Designing a minibinder against a DUF6894 domain-containing protein

The target is a DUF6894 domain-containing protein from Caulobacter flavus.

Target sequence: MCSRLSQELRVALYFFHTETADSLADEDGVELPSCIAACEMAIKVAGELMRDGASTFWATRPWKVTVTDGKGLILLEIEICGYAAPAFPH

Starting binder sequence: EDLRELLRALMAYYDAAFRARKRSKKGQEGEEAAEAEEETEETIRAIHKLIIKLIIEYALNDA

Structure prediction before any mutation:
């Protein structure tokens, strides 16, 4: 495919798959103007999960957000882990 | 504020549904267990999907 495709908007569907207590494949996708926008969206998804799911994180970790294109090609992955130090009281 | 409270409530429901699934798997055998497990799985997935959908919509409006 020639670079003439640069005349077309690079709005594409990006899929945000999340793994917490279970795995959820994103079947709907999100139209975004670039891979950079998809990366930022993945960060926002991870951030909101951490913010509002703080009480469940330690029982369900690690969490992962995976971004794929419409062909299933993995573009990026964010894995969220945490480890308590030996000094941490239980 | 209201959206954040909704997300927090949904995360709590998600955790409760997951814990119910673990209890069902651990202590059950038979036909009733199979139907209850399937309904629990659909509930967990539905809540998870709603959580992600709301987060994405929130982020899109913020962009």
């Amino acid at each position: 495919m020639c670079s003439r495709l640069s005349q077309e908007l690079r709005v594409a569907l990006y899929f945000f798959h999340t793994e917490t207590a279970d795995s959820l494949a994103d079947e709907d996708g999100v139209e975004l103007p670039s891979c950079i926008a998809a990366c930022e969206m993945a960060i926002k998804v991870a951030g909101e999960l951490m913010r509002d799911g703080a009480s469940t994180f330690w029982a369900t970790r690690p969490w992962k957000v995976t971004v794929t294109d419409g062909k299933g090609l993995i573009l990026l992955e964010i894995e969220i882990c945490g480890y308590a130090a030996p000094a941490f009281p239980h | 504020e209201d959206l954040r409270e909704l997300l927090r409530a949904l995360m709590a429901y998600y955790d409760a549904a997951f814990r119910a699934r673990k209890r069902s798997k651990k202590g059950q055998e038979g036909e009733e267990a199979a139907e209850a497990e399937e309904e629990t799985e659909e509930t967990i997935r539905a809540i998870h999907k709603l959580i992600i959908k709301l987060i994405i919509e929130y982020a899109l409006n913020d962009a």

Every structure and every verdict on binding here comes from prediction rather than measurement.

1. This variant has tyrosine in place of Arg4 and asparagine in place of Tyr14 on the binder's first helix, with aspartate in place of Ala59 and tryptophan in place of Leu60 on its second. The starting design has no reliable placement on the target. In the variant, the predicted hold is weaker, so the start stays. Placement remains uncertain, leaving no contacts to explain why.

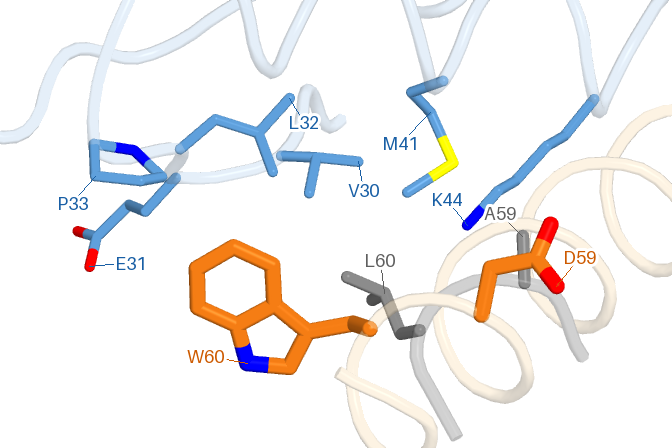
Trp60 and Asp59 near target Val30, Met41 and Lys44, with old side chains gray, new ones orange and target residues blue. Here and below, any dashes link polar atoms that lie close in one sampled model; the text goes by what most predictions agree on, which may be fewer bonds.

2. Once methionine is introduced in place of Ile56, on the second helix, the predicted interaction is about the same, and the start stays. Neither version docks convincingly.

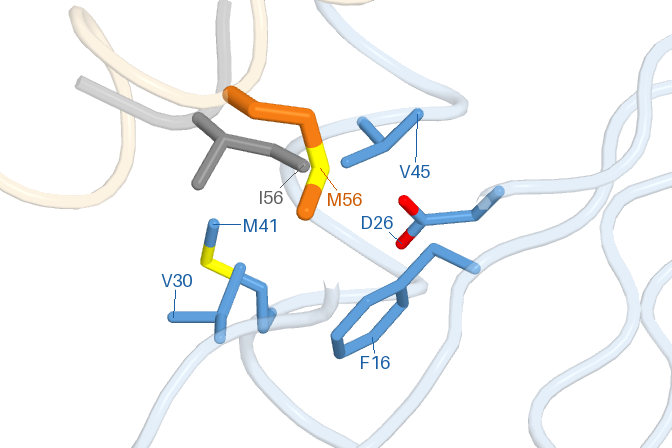
Methionine in place of Ile56, near target Val30, Met41 and Val45.

3. Next come arginine in place of Ala12, serine in place of Asp15, arginine in place of Tyr58 and glutamine in place of the terminal Ala63. Per the model, they probably boost affinity, giving the best design so far. The binder now docks, with Ser15 against target Thr56. Arg12 grazes target Ser55 and Thr56, Arg58 target Glu48, and Gln63 target Lys44. More positive charge may suit this acidic surface, though no mutation is isolated.

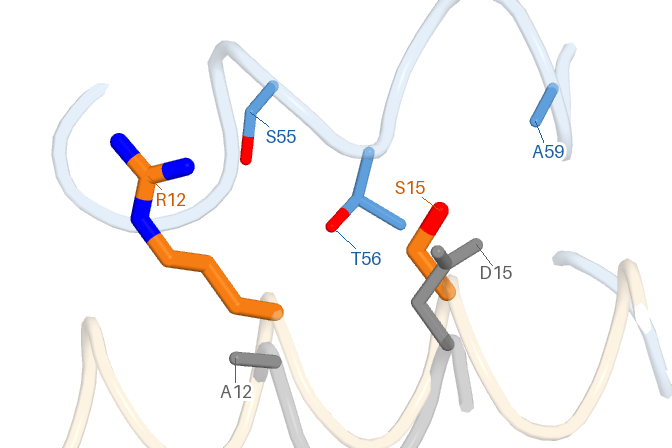
Ser15 and Arg12 near target Ser55, Thr56 and Ala59.

4. Tryptophan goes in place of Met11, which lies against target Leu49, Asp52, Gly53 and Trp63. Following this mutation, the binder is predicted to bind more strongly, and it is kept. Trp11 retains those partners and adds target Thr56. Its broad ring probably fills the site better, outweighing packing lost by binder Arg8, Tyr14 and Ser15.

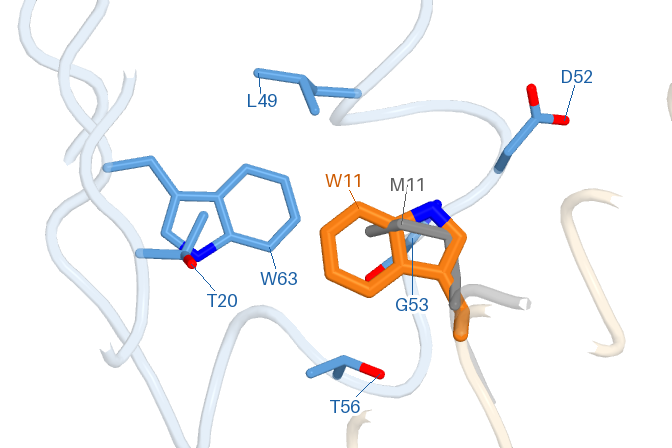
Tryptophan in place of Met11, near target Leu49, Thr56 and Trp63.

5. Threonine goes in place of Glu5, a first-helix residue without a lasting target contact. In this variant, the predicted hold is essentially unchanged, and the mutation is dropped. Thr5 finds no partner either, which likely explains the indifference.

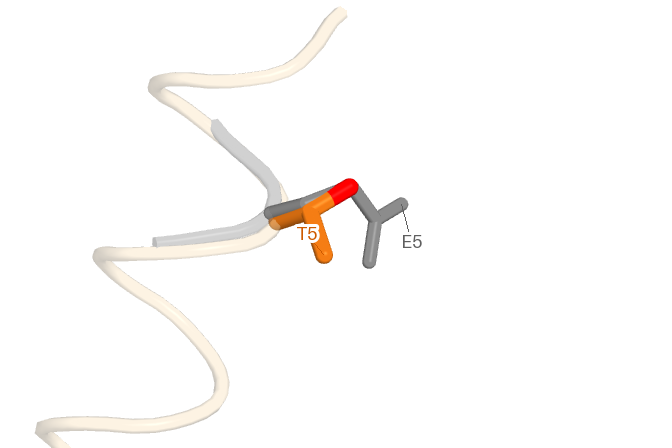
Threonine in place of Glu5, with no target residue close enough to draw.

6. The second helix takes arginine in place of Glu35 and leucine in place of Ile44, Ile52 and Arg58. Glu35 has no regular partner, Ile44 touches target Asp22, Ile52 meets target Thr18, Leu24 and Leu49, and Arg58 forms a salt bridge with target Glu48. Once these mutations are introduced, the modelled interaction weakens sharply, and all are dropped. Docking becomes uncertain; losing the salt bridge is one plausible cause.

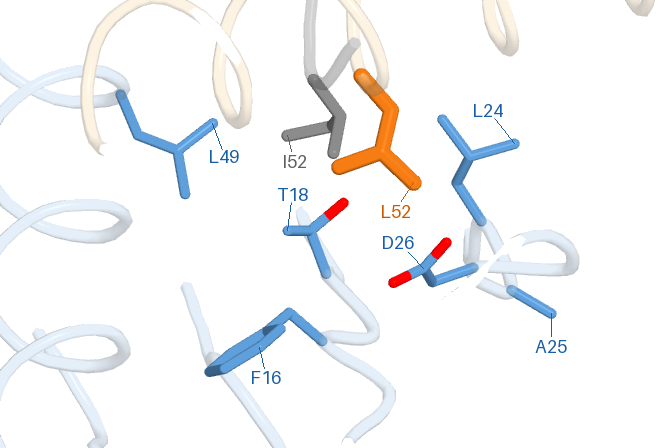
Leucine in place of Ile52, near target Thr18, Leu24 and Leu49.

7. Arginine goes in place of Lys53, which makes no consistent target contact. Per the model, this probably does little to affinity, so Lys53 stays. Arg53 only brushes target Asp28, apparently too lightly to matter, while binder Arg4 loses its salt bridge to target Asp52.

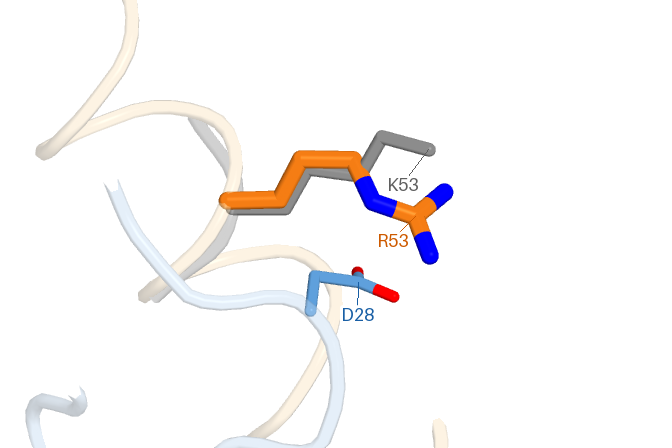
Arginine in place of Lys53, near target Asp28.

8. This variant has arginine in place of Lys22, which lacks a steady partner, and isoleucine in place of Ala59, which touches target Met41 and Lys44. Following these mutations, predicted binding is stronger, and both carry forward. Ile59 also reaches target Val45 and Glu48, and binder Ile56 now meets target Met41. Arg22 remains unengaged, so fuller hydrophobic packing at 59 is the likelier, though unisolated, explanation.

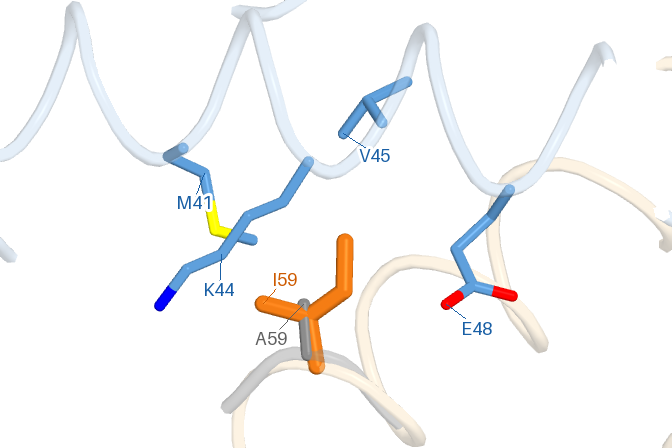
Isoleucine in place of Ala59, near target Met41, Lys44, Val45 and Glu48.

9. Here we have valine in place of Leu7, alanine in place of Ser15, lysine in place of Ile55 and methionine in place of Gln63. Leu7 rests on target Asp52 and Ile55 on target Val45, Glu48 and Leu49; Ser15 and Gln63 skim target Thr56 and Lys44 respectively. In this variant, the predicted hold is far weaker, and nothing is kept. No dependable pose remains. Burying lysine against hydrophobic side chains may contribute.

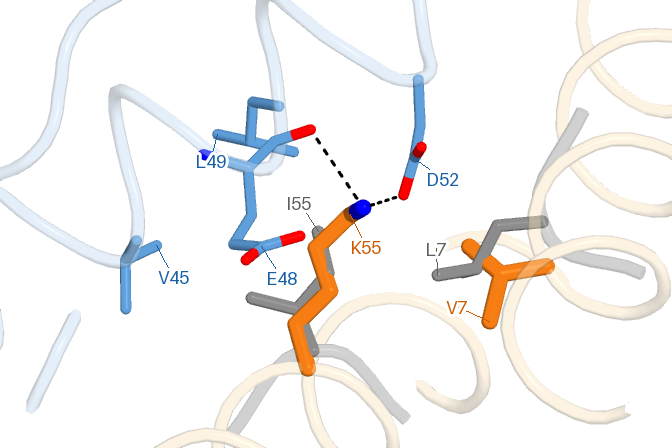
Lys55 and Val7 near target Val45, Glu48, Leu49 and Asp52.

10. Leucine in place of Ile52 now comes alone, at the contact with target Thr18, Leu24 and Leu49. Once it is introduced, the computed interaction persists much as before, and Ile52 stays. Leu52 keeps only target Leu24, while binder Arg45 gains a possibly compensating hydrogen bond to the backbone of target Ser23. Variant 6's decline therefore probably involves its other mutations.

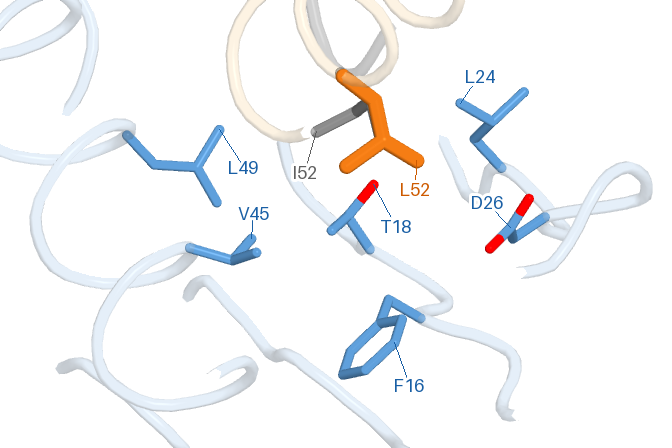
Leucine in place of Ile52, near target Thr18, Leu24, Val45 and Leu49.

11. Methionine goes in place of Arg4, and valine in place of Ile59. Arg4 pairs with target Asp52 while lying against the like-charged target Arg51; Ile59 covers target Met41, Lys44, Val45 and Glu48. Per the model, the pair probably lowers affinity greatly, and it is discarded. The binder loses its defined placement, perhaps through the missing salt bridge, thinner packing at 59, or both.

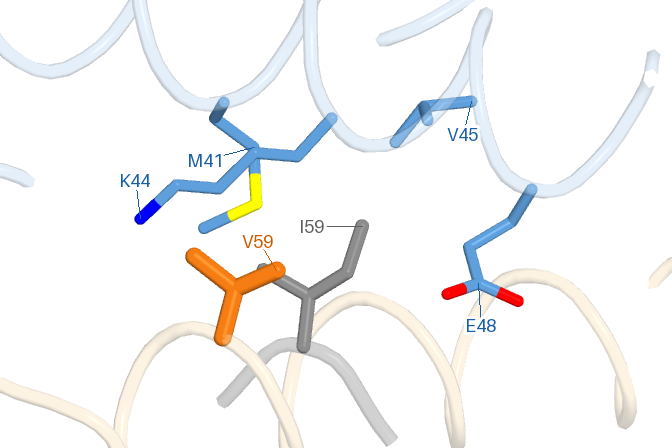
Valine in place of Ile59, near target Met41, Lys44, Val45 and Glu48.

12. Threonine goes in place of His48, which hydrogen bonds to target Thr18 and Asp22 and also touches target Thr20 and Leu24. Following this mutation, the binder is expected to bind more weakly, so His48 stays. Thr48 touches only target Leu24, probably being too short for those bonds. Target Asp22 gains a salt bridge with binder Arg21, but loses its hydrogen bond to binder Tyr14 and sits near the like-charged binder Glu41.

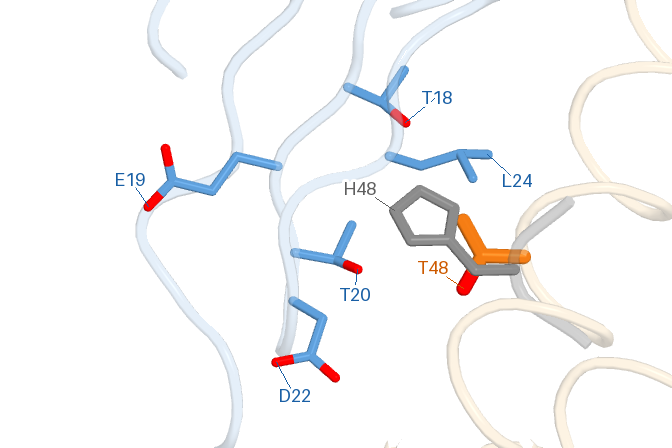
Threonine in place of His48, near target Thr18, Thr20, Asp22 and Leu24.

13. This variant combines lysine in place of Arg4, isoleucine in place of Leu7, valine in place of Ile44 and leucine in place of Ile59. Arg4 and Leu7 engage target Asp52, Ile44 target Asp22, and Ile59 the patch around target Met41. Here the predicted hold is weaker, and the set is dropped. Lys4 lacks the salt bridge yet stays near target Arg51. The other mutated positions keep their partners, but binder His48, Ile55 and Ile56 lose some packing, suggesting that side-chain shape matters even in conservative swaps.

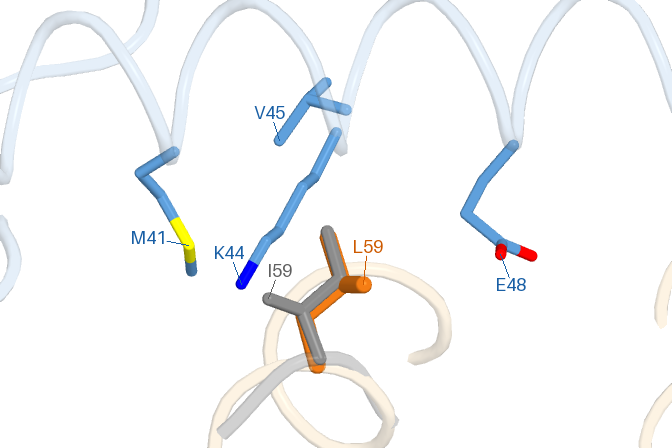
Leucine in place of Ile59, near target Met41, Lys44, Val45 and Glu48.

14. Isoleucine goes in place of Phe18, a first-helix residue resting on target Ala21 and Thr60. Once it is introduced, the modelled interaction strengthens, making this the best design so far. Ile18 keeps only target Ala21, but binder Arg21 and Arg22 now hydrogen bond to the backbones of target Ala21 and Ala59 respectively. The smaller side chain may let the helix settle closer.

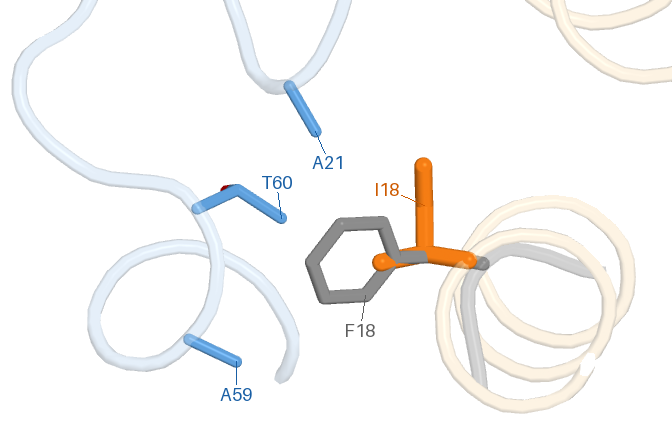
Isoleucine in place of Phe18, near target Ala21, Ala59 and Thr60.

15. Tyrosine goes in place of Arg45, which just reaches target Asp22 and Leu24. Per the model, this probably leaves affinity about level, so Arg45 stays. Tyr45 lies against target Leu24, and binder Trp11, Tyr14 and Ser15 gain contacts. Why these bring no clear benefit is not apparent.

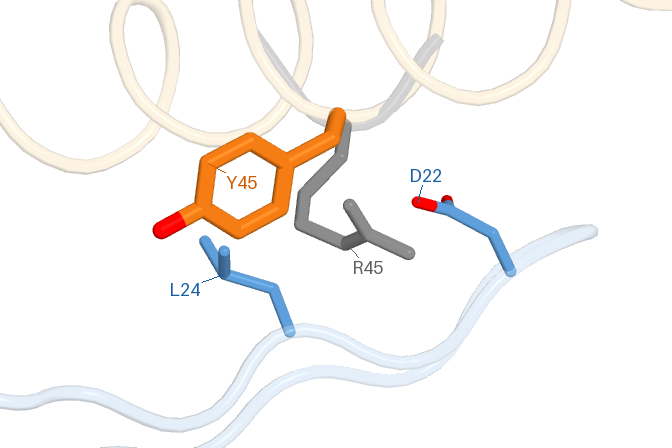
Tyrosine in place of Arg45, near target Asp22 and Leu24.

16. Arginine goes in place of both Tyr14 and Ile59, glutamate in place of Arg45, and glutamine in place of Arg58. Tyr14 hydrogen bonds to the target loop from Thr20 to Asp22, Arg45 grazes target Asp22 and Leu24, Arg58 pairs with target Glu48 and Asp52, and Ile59 covers the target's Met41 patch. Following these mutations, predicted binding is far weaker, and none is kept. The pose becomes unreliable, plausibly because hydrogen bonds, salt bridges and packing are disturbed together.

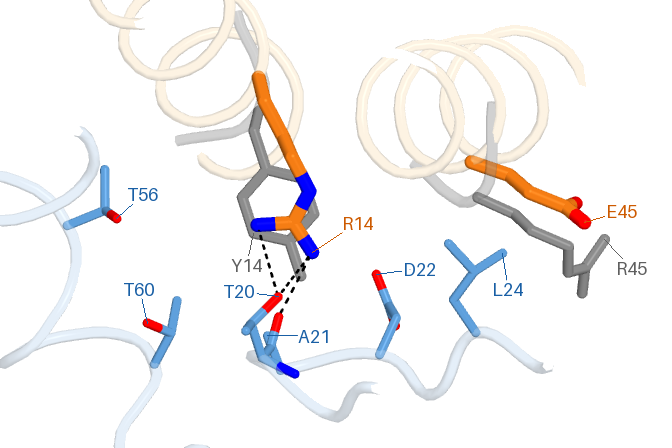
Arg14 and Glu45 near target Thr20, Ala21, Asp22 and Leu24.

17. Asparagine goes in place of His48, the hydrogen-bonding partner of target Thr18 and Asp22. In this variant, the predicted hold is far weaker, so His48 stays. Asn48 touches only target Leu24, and binder Tyr14 loses its packing against target Thr56. Taken with the threonine result, this suggests that polarity is insufficient without histidine's reach and ring.

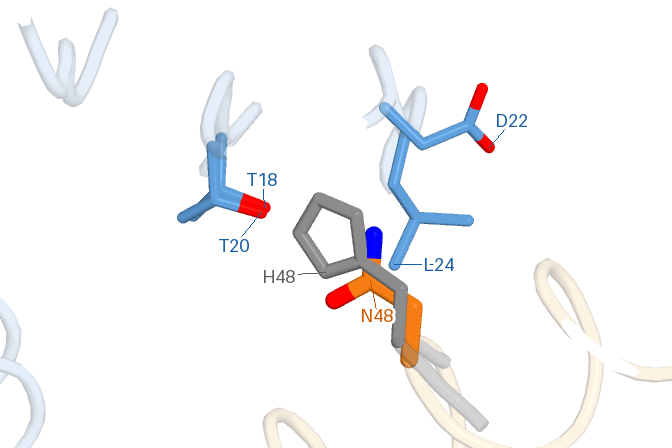
Asparagine in place of His48, near target Thr18, Thr20, Asp22 and Leu24.

The overall best is variant 14, which includes the mutations from variants 3, 4 and 8. It has a confidently modelled interface and is predicted to bind far better than the start.

Final binder sequence: EDLRELLRALWRYYSAAIRARRRSKKGQEGEEAAEAEEETEETIRAIHKLIIKLIIERILNDQ

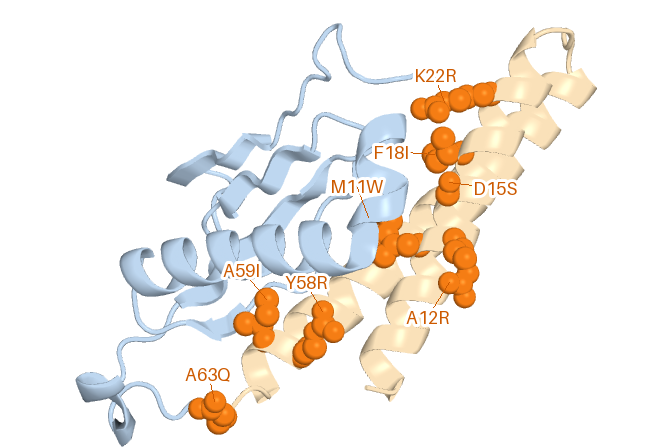
The whole final complex, with the target pale blue, the binder pale orange and side chains that differ from the start as orange spheres.

On the binder's first helix, the predictions favor a large aromatic at 11 against target Leu49 and Trp63, and isoleucine over phenylalanine at 18. The best model also uses Tyr14 to hydrogen bond with the target loop around Asp22, and Arg21 and Arg22 to reach target backbone.

On the second helix, they favor histidine at 48 for target Thr18 and Asp22, arginine at 58 for target Glu48 and Asp52, and isoleucine at 59 against target Met41 and Val45. Hydrophobic side chains at 52, 55, 56 and 60 complete the packing.

The predictions argue most directly against smaller polar residues at 48. With less certainty, since the mutations come in groups, they also disfavor charge at 55 or 59, reshaping Ile59, and removing Arg4 or Arg58. The lone swaps at peripheral positions 5, 45 and 53 offer no clear predicted gain.